# Minibinder variants against a putative bacterial transcriptional regulator

The target is a putative transcriptional regulator from bacteria.

Target sequence: MPLFNSLKVYRAKLGINQAELGKRVGVSRQTISLIERGDYSPSVTLALKLAAVCAVNVEDIFYYQEDD

Starting minibinder sequence: SWSAEDLRLVGIDATRATRSILRSARRLRTRRALRLGRRARRLLRFLKRNPHLSNWRKVHYYYKALDHIDDAEEILEKAQKAAEAAGLN

Predicted starting complex, target first:
Amino acid sequence: MPLFNSLKVYRAKLGINQAELGKRVGVSRQTISLIERGDYSPSVTLALKLAAVCAVNVEDIFYYQEDD
Amino acid sequence: SWSAEDLRLVGIDATRATRSILRSARRLRTRRALRLGRRARRLLRFLKRNPHLSNWRKVHYYYKALDHIDDAEEILEKAQKAAEAAGLN
């Protein structure tokens, strides 16, 4: 099942770009881009770091839904 | 959904980022990044001229602008790294 996310929304609210978010959580800009597009599911550790940086719960950013 | 505050903050950030992209794209002579920055600017100007759009429509157009910004910044990062590797500062 694909992992859906709202990471781009929460990152934009912080006013930072993909490179800066990547720097804060220890991954490349390309990894952030893949996550936002849904092409890469982050590890639990990375997901928790992203949630912490965005000051939200991990389930606010990442969630599963059935395919339509 | 995005609040009015969220829309305001994202708009400020997107405008600043677009201006930075256009400056960097000219400096690094990166035509594709320049084109993407101009597209983002066009979308942001459209949003400014249409303040009464529904929140859902505003979010839609901000997502499109942010996509162009993110793509342009990726291109510019690669161009900056290539220039540094070649000794062009």

Every structure here is predicted, and every verdict on binding is computed from those structures rather than measured.

## Charged positions on binder helices 1 and 3

Judge the E73Y variant: does binding to the target drop?

Prediction: Yes, computed binding drops below that of the starting design, which remains the incumbent. The edit trades a negative charge on helix 3 for a large aromatic ring. Neither design is placed reliably on the target, so contacts cannot explain the loss.

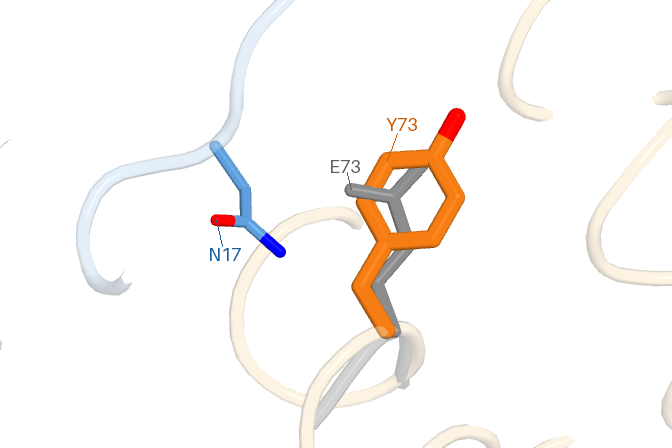
E73Y near target Asn17, with the old binder overlaid on the new pose, the old side chain in gray, the new one in orange and the target residue in blue. Here and below, any dashes link polar atoms that lie close in one sampled model; only those that persist from model to model count as bonds in the text.

Would D6E tighten or loosen the grip on the target?

Prediction: Loosen it, as modelled. Glutamate keeps the charge of binder Asp6 on helix 1 and extends it by one methylene group. The docking is uncertain before and after, but keeping the charge is evidently not enough to make the two interchangeable.

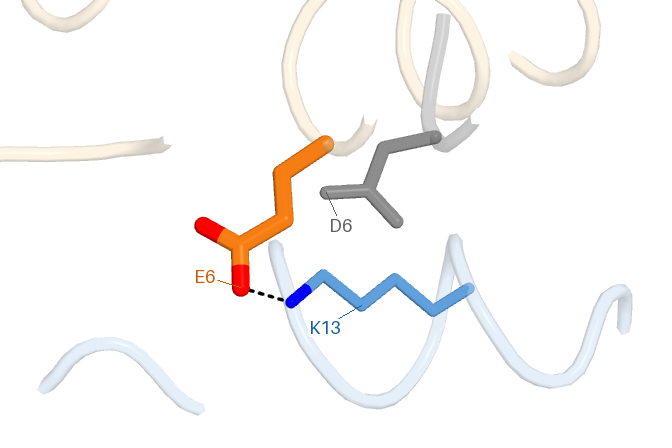
Close-up of D6E with target Lys13.

Is the R16L variant an improvement over the incumbent for binding the target?

Prediction: No, it is a predicted step backward. Binder Arg16 on helix 1 gives way to a shorter, nonpolar side chain that cannot donate hydrogen bonds. With no dependable picture of either complex, the cost cannot be traced to a particular partner.

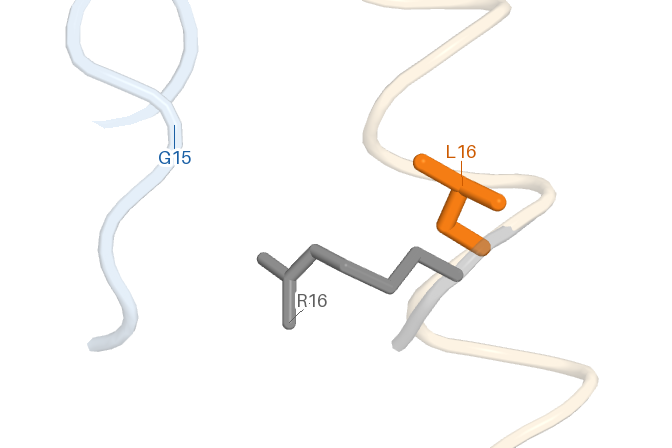
Close-up of R16L with target Gly15.

Is the D67E variant worth pursuing for binding?

Prediction: No, it is expected to bind worse. This edit lengthens an acidic side chain on helix 3, giving it more reach and more flexibility. Where either version sits against the target is unresolved, and so is the reason for the decline.

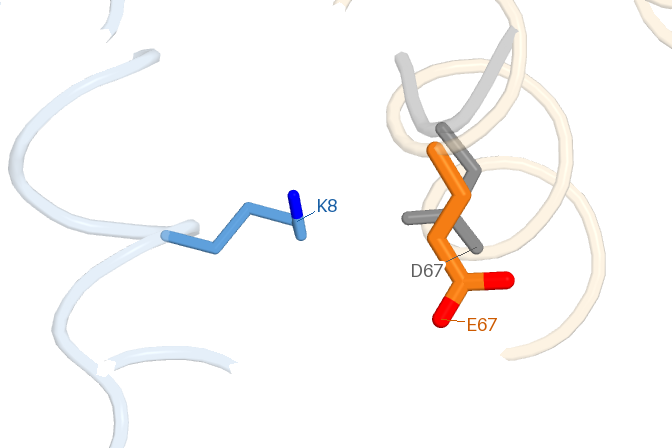
Close-up of D67E with target Lys8.

Which direction does binding move with D13L?

Prediction: Downward, as computed. Leucine removes the charge of binder Asp13 and generally suits a helix better than aspartate does. Those properties bring no benefit in this design, whose position on the target stays in doubt.

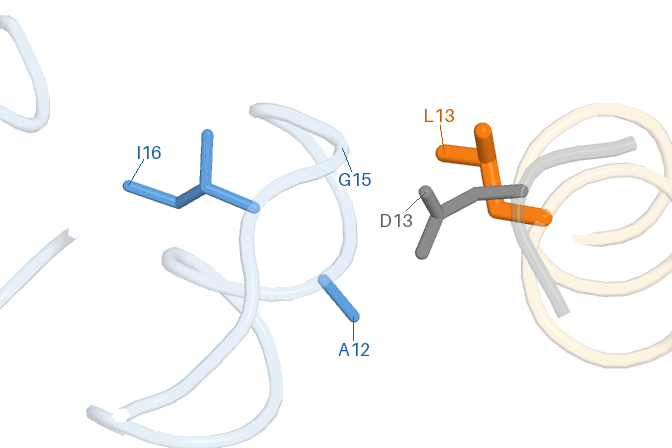
Close-up of D13L with target Ala12, Gly15 and Ile16.

Judge the E77Q variant: does binding to the target drop?

Prediction: Yes, predicted binding drops. Glutamine is about the size of binder Glu77 on helix 3, but its neutral amide cannot form a salt bridge. The charge may therefore matter, although neither complex is defined well enough to show how.

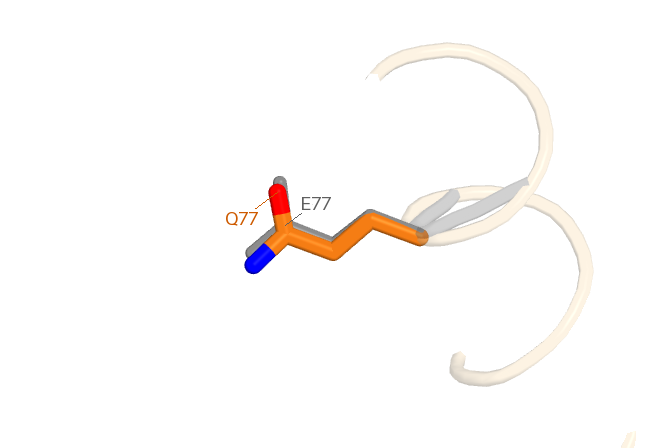
E77Q with the old binder overlaid on the new pose and no target residue near enough to be drawn.

Would D70S tighten or loosen the grip on the target?

Prediction: It is expected to loosen it, so the starting design is still the incumbent. The carboxylate of binder Asp70 on helix 3 becomes a small, uncharged hydroxyl. There are no trustworthy contacts to compare on either side of the edit.

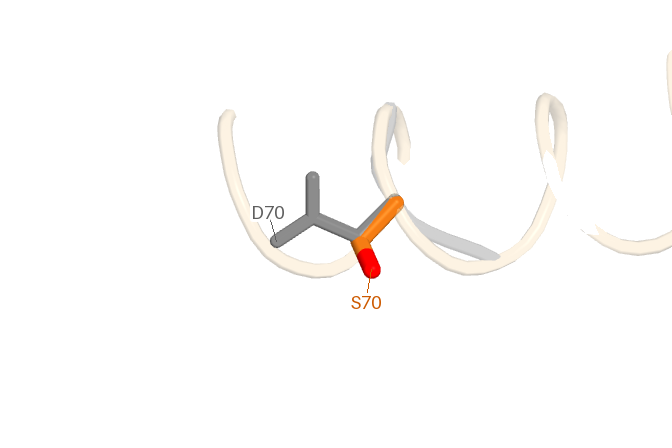
D70S with the old binder superimposed on the new pose and no target residue close enough to appear.

## Along binder helix 3

Is the W56K variant an improvement over the incumbent for binding the target?

Prediction: Yes, a predicted improvement, and it becomes the incumbent. A bulky aromatic side chain is replaced by a flexible, positively charged one. The design with Trp56 has no reliable placement, and binder Lys56 makes no consistent contact with the target, so direct contacts do not account for the gain. The effect may be indirect, perhaps through the binder's surface charge.

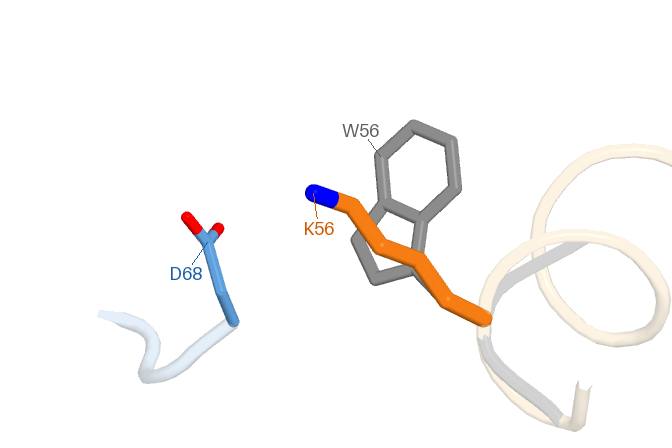
W56K near target Asp68, with the old binder overlaid on the new pose.

Is the E73A variant worth pursuing for binding?

Prediction: No, it is modelled to bind worse than the W56K incumbent. Binder Glu73 only grazes target Asn17 and Arg29, yet with alanine there the docking becomes uncertain. Since tyrosine and alanine both fare worse, one plausible reading is that a negative charge near target Arg29 helps even without close contact.

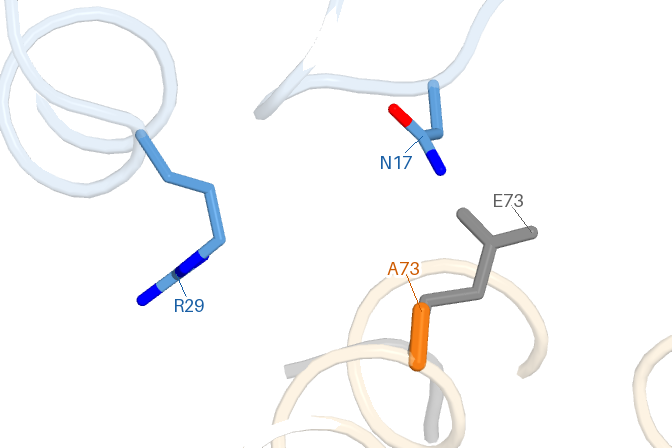
Close-up of E73A with target Asn17 and Arg29.

Which direction does binding move with E74Q?

Prediction: Steeply downward, as computed. In the incumbent, binder Glu74 rests against target Arg29; with glutamine, the binder no longer has a well-defined position. The two side chains are similar in shape, which suggests that this design leans on the attraction between the acid and the arginine. Only W56K is carried forward.

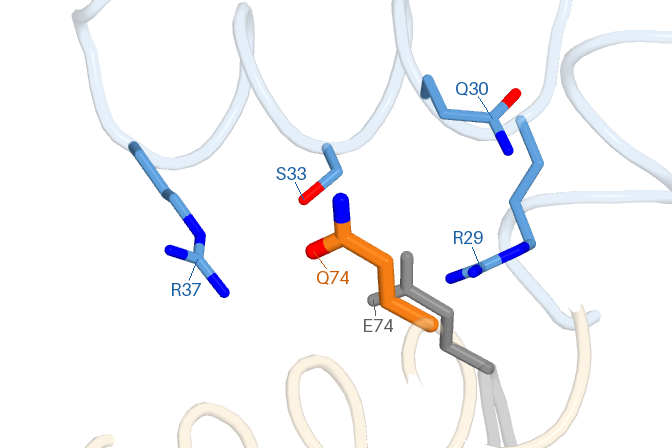
Close-up of E74Q with target Arg29, Gln30, Ser33 and Arg37.

## The binder's N-terminal loop

Judge the W2F variant: does binding to the target drop?

Prediction: No, predicted binding climbs sharply, and W2F joins W56K in the incumbent. Binder Trp2 lies against target Val9 alone, whereas the smaller Phe2 nestles against target Ser6, Val9 and Tyr10.

Hydrogen bonds also appear on helix 3, from binder Tyr63 to the backbone of target Glu36 and between binder Asp70 and target Gln18. The compact ring probably fits this patch better than the wider indole, letting the rest of the binder settle.

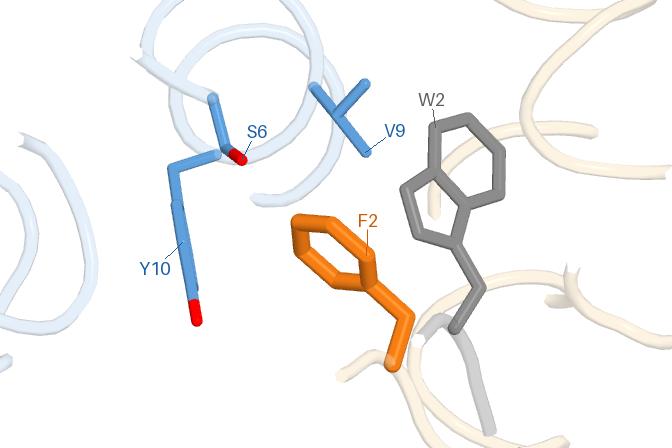
Close-up of W2F with target Ser6, Val9 and Tyr10.

Would F2Y tighten or loosen the grip on the target?

Prediction: Loosen it, as modelled, so binder Phe2 stays. Tyrosine still presses on target Val9 and Tyr10 and now forms a hydrogen bond with target Ser6. Elsewhere, however, binder Tyr63 loses its hydrogen bond to the backbone of target Glu36. That bond is also absent with tryptophan at position 2, hinting that a side chain larger than phenylalanine shifts how the binder sits.

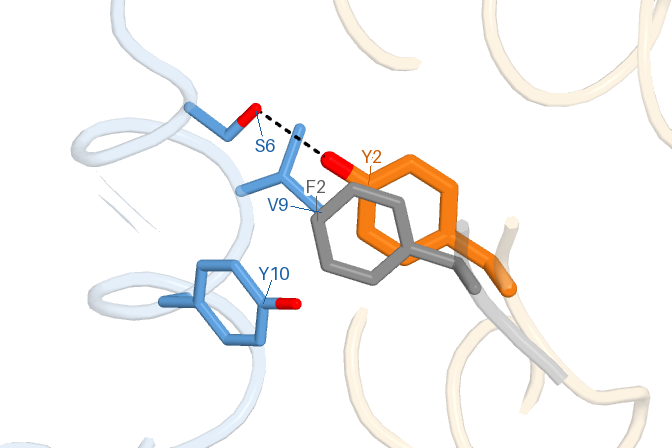
Close-up of F2Y with target Ser6, Val9 and Tyr10.

## The contact faces of binder helices 1 and 3

Is the D13Y variant an improvement over the incumbent for binding the target?

Prediction: Yes, a large predicted improvement, and the incumbent now carries W2F, D13Y and W56K. Binder Asp13 on helix 1 sits against target Ala12 and Gly15. Tyrosine keeps those contacts and extends to target Ile16.

These target residues, where a helix runs into a loop, offer no charged partner for aspartate, and a broad ring probably covers them better. Greasiness alone may not be the explanation, since D13L fares worse, although that comparison is made in the starting design.

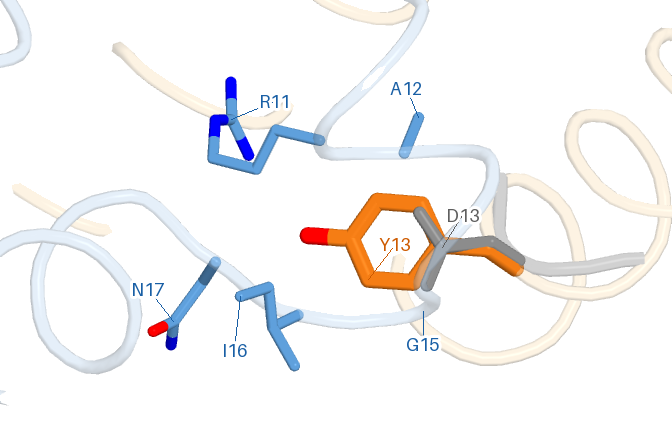
Close-up of D13Y with target Arg11, Ala12, Gly15, Ile16 and Asn17.

Is the Y13R variant worth pursuing for binding?

Prediction: No, it is expected to bind worse, and binder Tyr13 is kept. Arginine forms hydrogen bonds to the backbone of target Lys13 and Leu14 and lies along target Leu14 and Gly15. It gives up the packing against target Ala12 and Ile16, while binder Arg16 loses its hydrogen bond to the backbone of target Gly15. The new polar contacts apparently do not repay those losses.

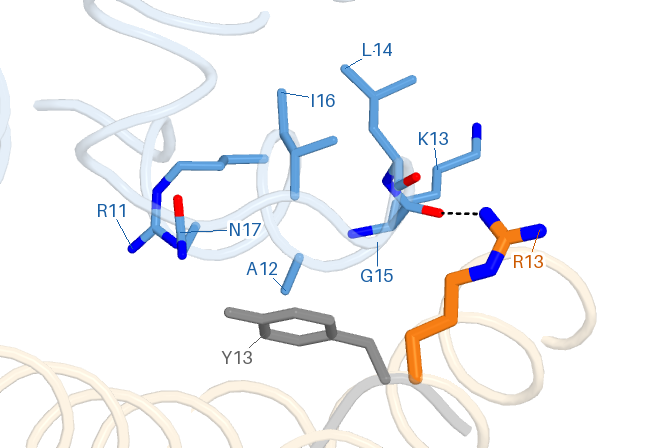
Close-up of Y13R with the target stretch from Arg11 to Asn17.

Which direction does binding move with E74I?

Prediction: Nowhere much; computed binding stays about flat, and the incumbent stands. In this design, binder Glu74 on helix 3 only brushes target Arg29. Isoleucine makes fuller contact with that arginine but has no charge to attract it. The two effects may cancel, or the position may simply contribute little here.

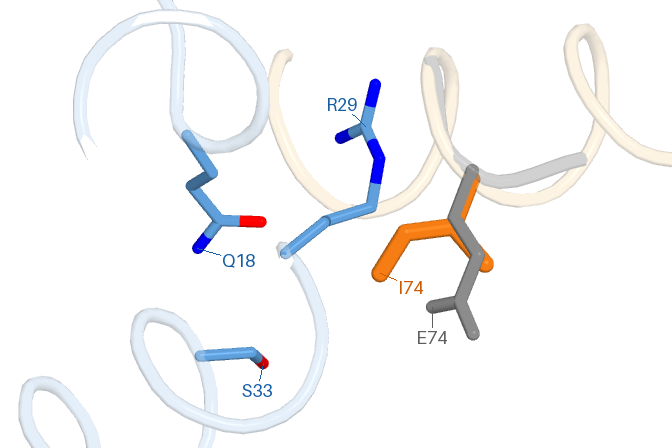
Close-up of E74I with target Gln18, Arg29 and Ser33.

Judge the V10M variant: does binding to the target drop?

Prediction: Yes, modelled binding drops, so binder Val10 is retained. This short, branched residue on helix 1 fits against target Ala12 and Lys13. The longer methionine meets target Val9 instead, and binder Phe2 loses its contact with target Ser6. Because that phenylalanine also uses target Val9, the methionine may be crowding it.

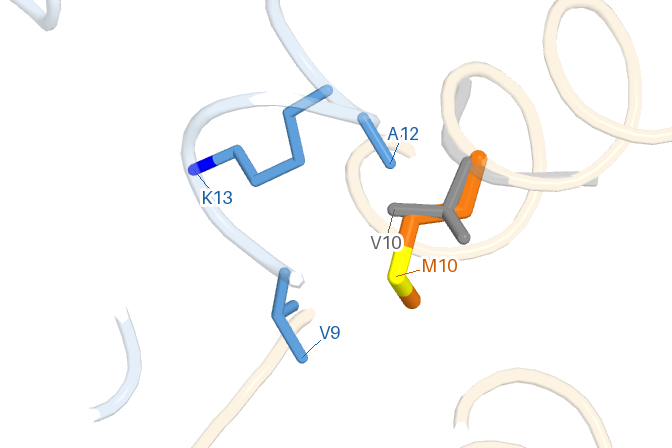
Close-up of V10M with target Val9, Ala12 and Lys13.

Would E74Q, made in the present incumbent, tighten or loosen the grip on the target?

Prediction: Neither, likely; predicted binding is about the same, and the edit is not adopted. Binder Glu74 and Gln74 both make only glancing contact with target Arg29. The same edit is very costly before W2F and D13Y are present, which suggests that better contacts elsewhere make this charge dispensable. An edit's effect depends on the design that receives it.

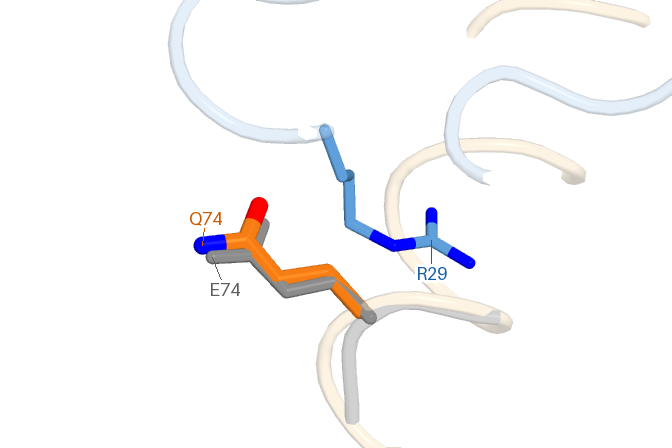
Close-up of E74Q with target Arg29.

## The interface as a whole

The best design overall combines W2F, D13Y and W56K. It is predicted to bind far better than the starting design, and its interface is modelled with confidence.

Final sequence: SFSAEDLRLVGIYATRATRSILRSARRLRTRRALRLGRRARRLLRFLKRNPHLSNKRKVHYYYKALDHIDDAEEILEKAQKAAEAAGLN

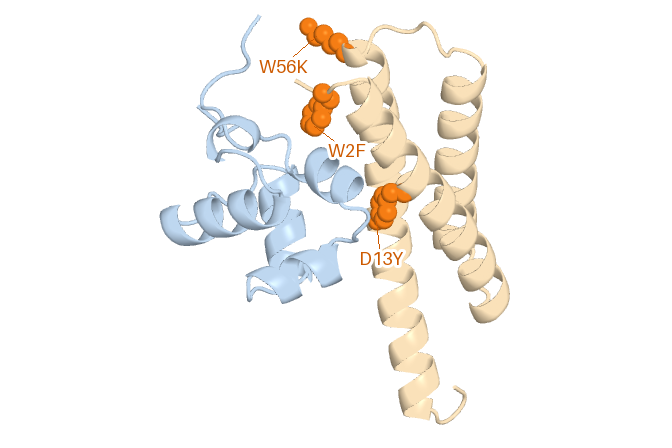
The whole final complex, with the target in pale blue, the binder in pale orange and the side chains changed by W2F, D13Y and W56K as orange spheres.

## What this target wants from a binder

The predictions favor closely fitted nonpolar side chains along the target stretch from Ser6 to Ile16. At binder position 2, phenylalanine suits target Ser6, Val9 and Tyr10 better than tryptophan or tyrosine does. At position 13, tyrosine is preferred for covering target Ala12, Gly15 and Ile16, and at position 10, compact valine is preferred against target Ala12 and Lys13. Binder Leu9, Tyr63 and Leu66 add further packing, with Tyr63 also hydrogen bonding to the backbone of target Glu36, though no variant tests these positions.

Around this packing, the predictions favor acids facing the target's basic residues. In the final model, salt bridges join binder Asp6 to target Lys13, binder Asp67 to target Lys8, binder Asp70 to target Lys8 and Arg11, and binder Glu77 to target Arg29. Binder Asp70 also hydrogen bonds to target Gln18, though it lies near the like charge of target Glu36, and binder Arg16 bonds to the backbone of target Gly15. Edits at these binder positions all lower predicted binding, but they are made in a design with uncertain docking, so linking the losses to these contacts is an inference.

Lysine is favored over tryptophan at binder position 56 for reasons the contacts leave open, and glutamate over tyrosine or alanine at position 73. Position 74 tolerates glutamine or isoleucine once binder Phe2 and Tyr13 are in place. The predictions argue against lengthening binder Asp6 or Asp67, neutralizing binder Arg16, Asp70 or Glu77, adding bulk at positions 2 and 10, and trading well-fitted packing for a new hydrogen bond that disturbs contacts elsewhere.